# A minibinder against a PKD domain-containing protein

The target was a PKD domain-containing protein from Bacteria division WOR-3.

Target sequence: MSIRRAWRAGVLVLLGACEMAGPLGGENHRPWSPAVSGPSAALVGERLEFSVVVFDPDGDRVRVFVAWGDGDTSDYGEFVFSGAEVIFEHSYREPGTFSISARCHDLEPKFSDWSRPRAVSVTRP

Starting minibinder: QDDRRYTLIVPSPEIPGLVGATKIGPSDDPNKIRALNVSKDGKIAYIFEVDKKTLEPKLTHKFTKDGEPLDVSNDKASDEVRVRVV

The two are predicted to dock like this:
Amino acid sequence: MSIRRAWRAGVLVLLGACEMAGPLGGENHRPWSPAVSGPSAALVGERLEFSVVVFDPDGDRVRVFVAWGDGDTSDYGEFVFSGAEVIFEHSYREPGTFSISARCHDLEPKFSDWSRPRAVSVTRP
Amino acid sequence: QDDRRYTLIVPSPEIPGLVGATKIGPSDDPNKIRALNVSKDGKIAYIFEVDKKTLEPKLTHKFTKDGEPLDVSNDKASDEVRVRVV
């Protein structure tokens, strides 16, 4: 739906879709690099959870892709709205220091830059 | 509810980098909306969850344009901003 109230008079739906212009105004912009949070240390075989938050200056939905630094990558997640927190899980099979980066893109697609790499130090139990 | 009816008011210029402009979007919680703000210098994103009933904003995420998460604990942004239905 549509607005559950009869006054979808919002009518000017297009106006509502991009409600504020402030510092986010201007032409359609690429999404920002996703922000990845999670552990910086882990044990081999430990199931880890990483939180990824996205932001698109135009309010477009984006989907996230993660490179784990060990040769594996995530599948793309679902398209989500800005501010959504997407949880990705991963386990490292070998000890070492791995660099995690994430990227997202909108429906066009316009791609973000890769996020600033973050290190995860993995040791044997 | 219609997310275009909300705006974020930043009453204090002392909040680092925040400006008065905000994009409004849906939240995963149907009782809330997200307010998205960018710092004045364009380098920091602020994500607020806003209760639709009370209009109380809570800063949930803060990060740089290159994807570095920033600490939100004790950040005063939630105390300094207001939400208005327009």

All structures and binding outcomes here were predicted by computer, and none was measured.

## The binder's sheet against target Trp32 and Phe55

The first mutant, D2Q+R5P+V38L+G67A, came out far behind the starting design in the prediction. It had no reliable bound pose. Binder Val38 had rested on target Trp32 and Phe55, and binder Gly67 had grazed the target from Ser33 to Val36, whereas binder positions 2 and 5 had made no steady contact. Added bulk at 38 or 67 may have crowded the interface, but no single replacement could be blamed.

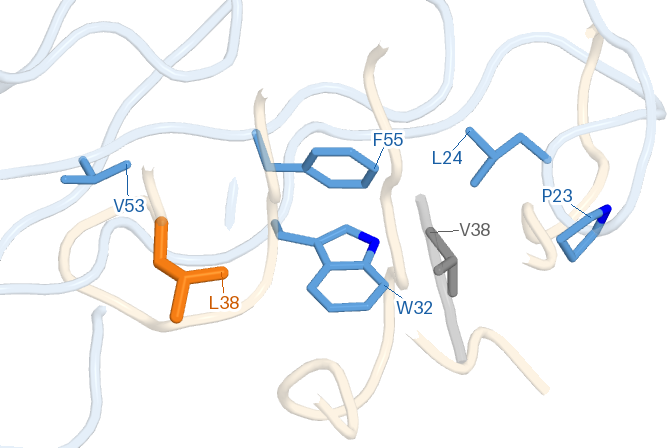
V38L on the earlier pose, with the old side chain gray, the new one orange, and target residues including Trp32 and Phe55 blue. In every panel, a dashed line is a polar contact in that particular model; the description keeps to bonds found in a majority of the models.

With D2T+I24F+I47L+P69E, predicted affinity fell sharply, again without a dependable pose. Binder Ile47 had lain against target Gly83, and binder Pro69 against target Ala35; positions 2 and 24 had lacked stable contacts. Exchanging a rigid proline for a flexible, charged glutamate may have disturbed that loop.

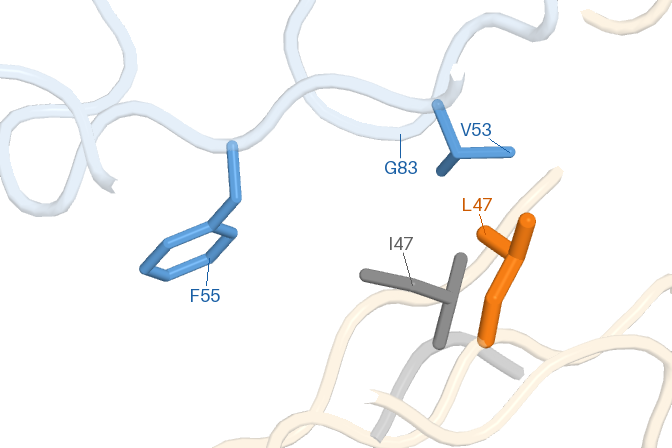
I47L beside target Val53, Phe55 and Gly83.

L36Q+A77L increased predicted affinity and became the baseline. Leu36, on the binder's third strand, had packed against target Phe55 and Ser82. Gln36 kept the Phe55 contact and hydrogen-bonded to target Ser82 and the backbone of Asp56. The pose shifted, bringing binder Ile47 onto Phe55 too. Since binder position 77 made no lasting contact, the likelier cause was glutamine, whose stem can pack while its amide reaches polar partners.

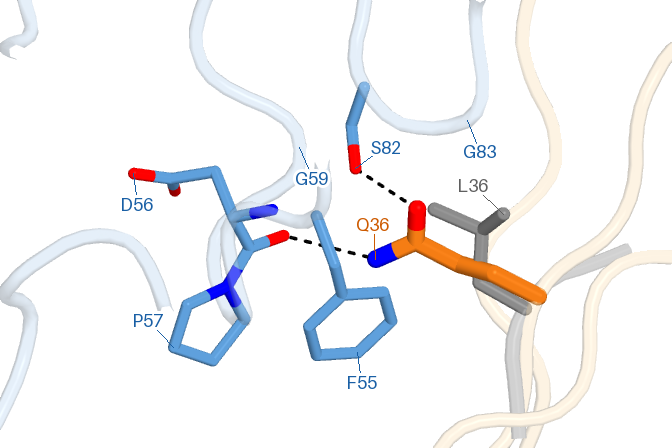
L36Q among target Phe55, Asp56 and Ser82.

V38A left predicted affinity about level, and the baseline was kept. The smaller side chain still met target Trp32 but no longer reached Phe55. In the shifted pose, binder His61 gained contact with target Glu85, perhaps compensating.

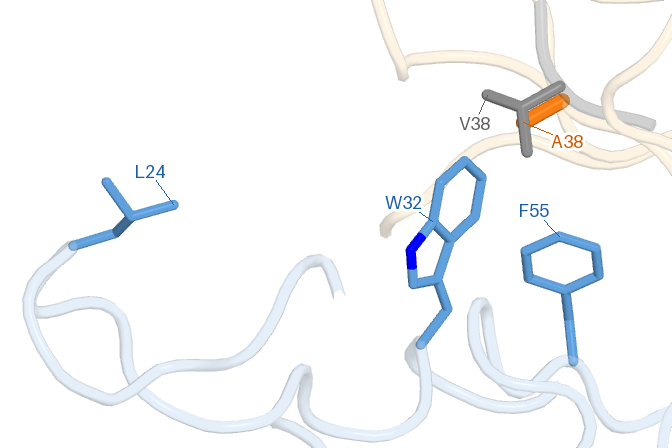
V38A near target Trp32 and Phe55.

Predicted affinity was lower for Q36F+I44T. Binder Phe36 packed on target Phe55, but its ring could not hydrogen-bond to Asp56 or Ser82, and binder Ile47 lost its Phe55 contact. Binder position 44 only brushed target Trp32 either way, so the result pointed again to the value of an amide at 36.

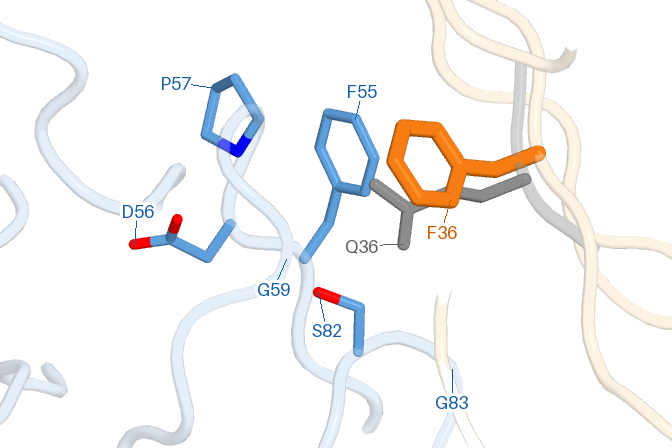
Q36F beside target Phe55, Asp56 and Ser82.

## The binder's 65–69 loop and its neighbours

V38F+K65M+D66S+G67Y finished far behind the baseline in the prediction, with no credible complex. In the baseline, binder Lys65 lay on target Trp32 and bonded backbone to backbone with Ser33, while binder Asp66 held target Arg116 through a backbone hydrogen bond and a salt bridge. Serine removed the charge for that bridge, and the rings at 38 and 67 may have needed too much room.

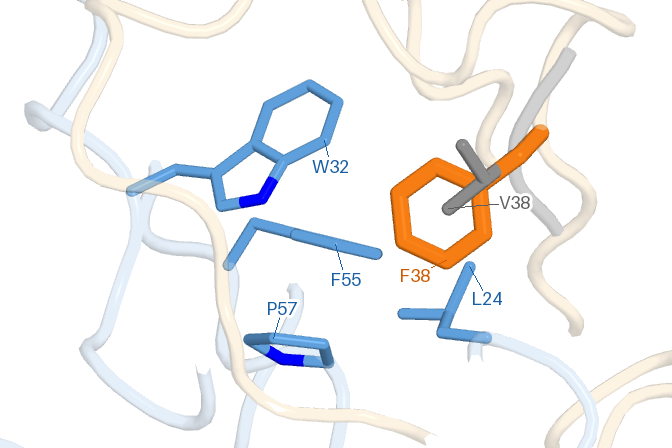
V38F on the earlier pose, near target Trp32, Phe55 and Pro57.

K65E+G67A also caused a large decrease in predicted affinity. No trustworthy pose remained. Glutamate reversed the charge beside target Trp32, and alanine added a methyl group where the binder loop skirted target Ser33 to Val36. Glycine permits turns that strain other residues, which may have mattered, although either replacement could have been responsible.

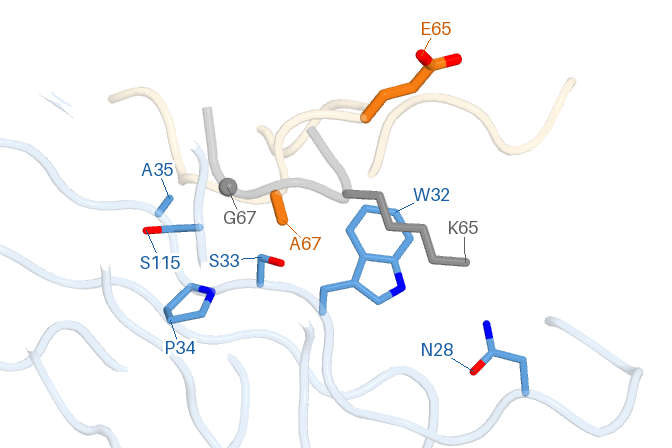
K65E+G67A on the earlier pose, beside target Trp32, Ser33, Pro34 and Ala35.

For P26S+K65Y, predicted affinity was much lower. Binder Ser26 still touched target Phe81, as proline had, and binder Tyr65 still packed on Trp32. However, the pose moved and the backbone bond to target Ser33 disappeared, which newly gained packing of binder Glu68 on target Arg116 apparently did not offset. Side chains can thus alter backbone bonds by repositioning a loop.

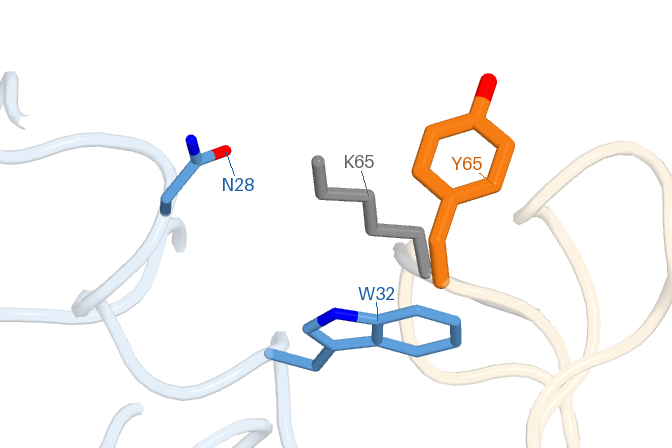
K65Y near target Asn28 and Trp32.

H61K+E68I came out behind in the prediction. In a shifted pose, binder Lys61 kept histidine's contact with target Val53 and added a hydrogen bond to the Gly83 backbone. Binder Ile68 packed on target Arg116 but could not replace glutamate's salt bridge, plausibly the greater loss.

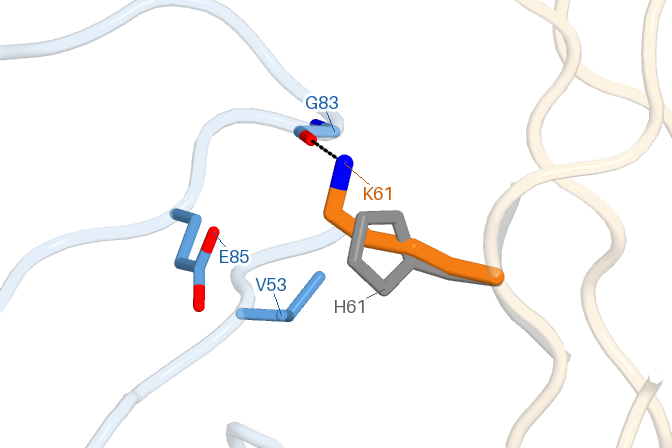
H61K near target Val53, Gly83 and Glu85, with the old binder overlaid on the new pose.

Predicted affinity dropped steeply with K23R+T64S+K65Q+D66E, although every replacement was chemically mild. Binder position 23 still met target Asp58, and 64 still only skimmed Trp32. But as the pose changed, binder Gln65 kept Trp32 while losing the backbone bond to Ser33, and binder Glu66 lost both the backbone bond and the salt bridge to target Arg116. Retaining the charges at 23 and 66 had not preserved the loop's geometry.

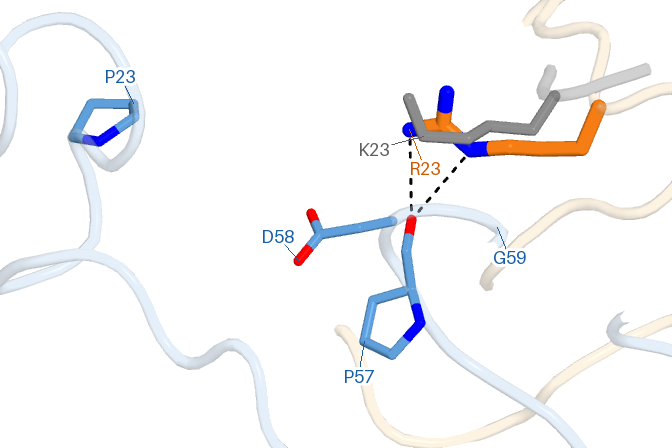
K23R beside target Pro57, Asp58 and Gly59.

## Around target Phe55 and the rim of the site

P26V+Q36V+I47L+P69Y fell far behind in the prediction and yielded no convincing pose. It removed the binder's Gln36 amide, reshaped Ile47 against target Phe55 and Gly83, and replaced the prolines resting on target Phe81 and Ala35. Their separate effects could not be disentangled.

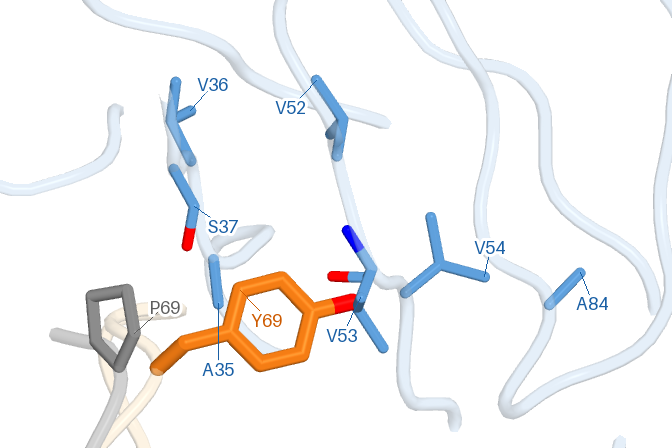
P69Y on the earlier pose, near target Ala35, Val36 and Val53.

G25V+F63M raised predicted affinity and was carried forward. Binder Val25 reached target Gly59, where glycine had offered no steady contact. On the binder's fifth strand, Met63 kept phenylalanine's contacts with target Ala35 and Phe55 but exchanged Val53 for Pro34. Binder Arg34 lost contact with target Ala84. The added packing at 25, methionine's flexible fit, or both could have helped.

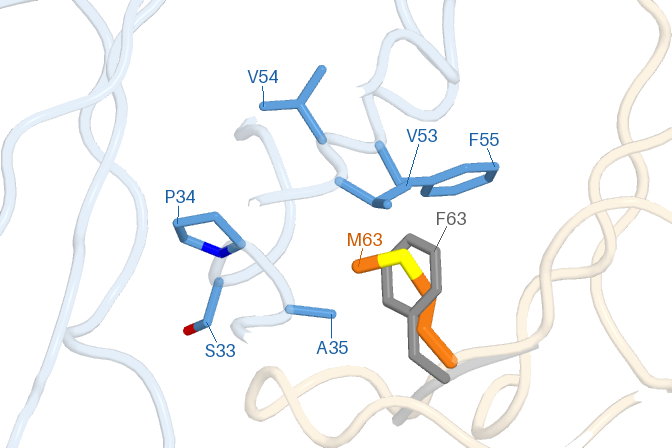
F63M among target Pro34, Ala35, Val53 and Phe55.

K43E made little difference to predicted affinity and was not retained. This binder loop position only grazed target Trp32 with either residue, probably explaining why a charge reversal was tolerated.

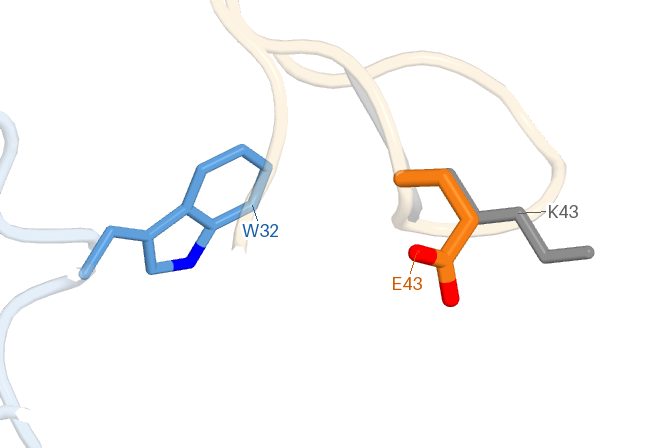
K43E near target Trp32, with the old binder overlaid on the new pose.

P16Q+K32S+V38I+E56K came out ahead in the prediction and became the baseline. Binder Ile38 kept valine's contacts with target Trp32 and Phe55 and extended to Pro57. The other replacements had no steady target contact, making isoleucine's extra carbon the most direct explanation, though indirect effects were not excluded.

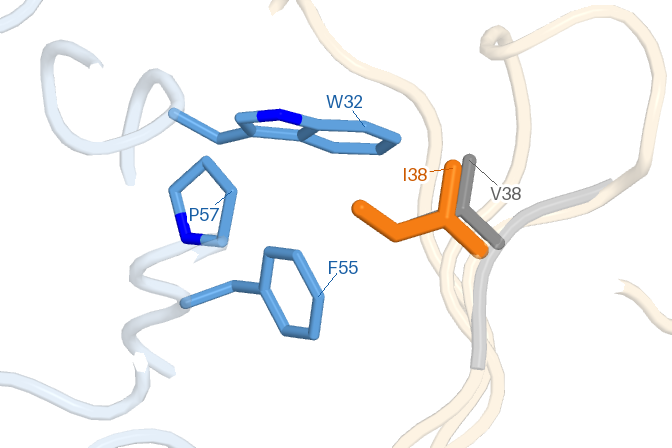
V38I against target Trp32, Phe55 and Pro57.

Predicted affinity decreased greatly with R34Y+K65L+D66E+E68K, for which no reliable complex emerged. Binder Arg34 had bonded to the backbone of target Ser82 and packed on Gly83. The mutant also replaced the loop residues bonded to target Ser33 and Arg116, and put a positive charge at 68, where glutamate had paired with that arginine. Repulsion may have compounded the other changes.

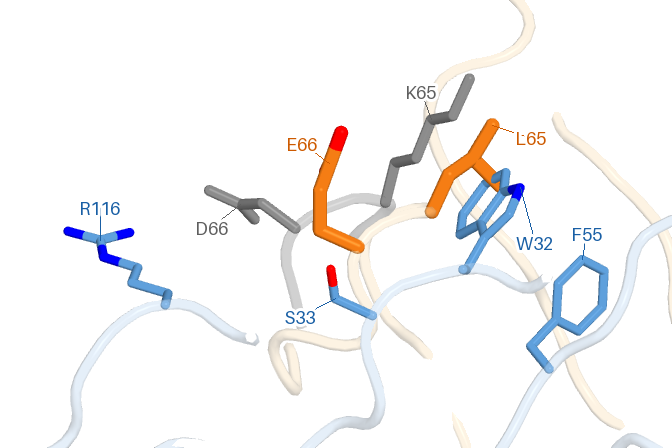
K65L+D66E on the earlier pose, near target Trp32, Ser33 and Arg116.

N37I gave higher predicted affinity and was kept. Binder Asn37 had only brushed target Phe55, and Ile37 made no steady contact, so the benefit was probably indirect. Isoleucine favors strands and may have steadied this one. The pose shifted, and binder Arg34 gained a hydrogen bond to the target's Gly83 backbone and packing on Ala84.

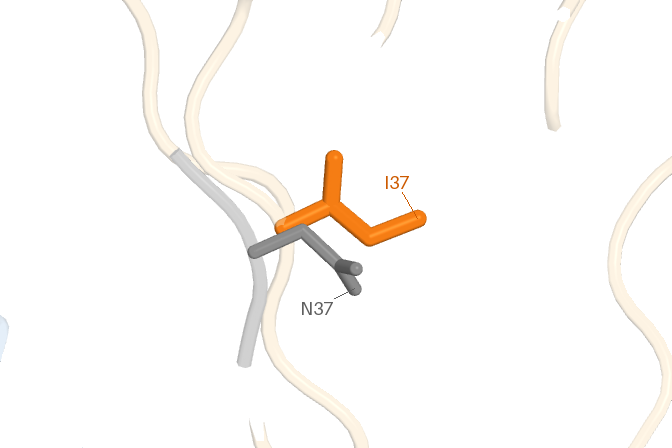
N37I, with the old binder overlaid on the new pose and no target residue close enough to draw.

## The interface as a whole

The best design combined P16Q+G25V+K32S+L36Q+N37I+V38I+E56K+F63M+A77L. Its predicted affinity was far higher than the starting design's, and its interface was modelled with confidence.

Final minibinder: QDDRRYTLIVPSPEIQGLVGATKIVPSDDPNSIRAQIISKDGKIAYIFEVDKKTLKPKLTHKMTKDGEPLDVSNDKLSDEVRVRVV

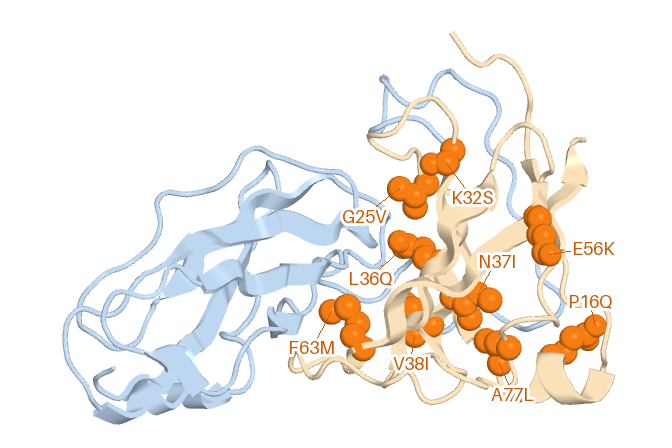
The final complex, with the target pale blue, the binder pale orange, and side chains that differ from the start as orange spheres.

The predictions favored modest nonpolar side chains over target Trp32 and Phe55, supplied by binder Ile38, Ala45, Ile47 and Met63, with Val25 against target Gly59 and strand-forming Ile37 in support. Beside that patch they favored polar reach: binder Gln36 toward target Asp56 and Ser82, and binder Arg34 toward the backbone of Ser82 and Gly83.

They also favored leaving the binder's loop intact, with Lys65 on target Trp32 and Ser33, glycine at 67, Pro69 on target Ala35, and acidic Asp66 and Glu68 facing target Arg116. Every mutant that altered this loop came out behind in the prediction, though always with several replacements together. The changes to avoid, on this evidence, were losing the amide at 36, removing the acids near Arg116, and disturbing the loop's backbone bonds, even through seemingly conservative replacements.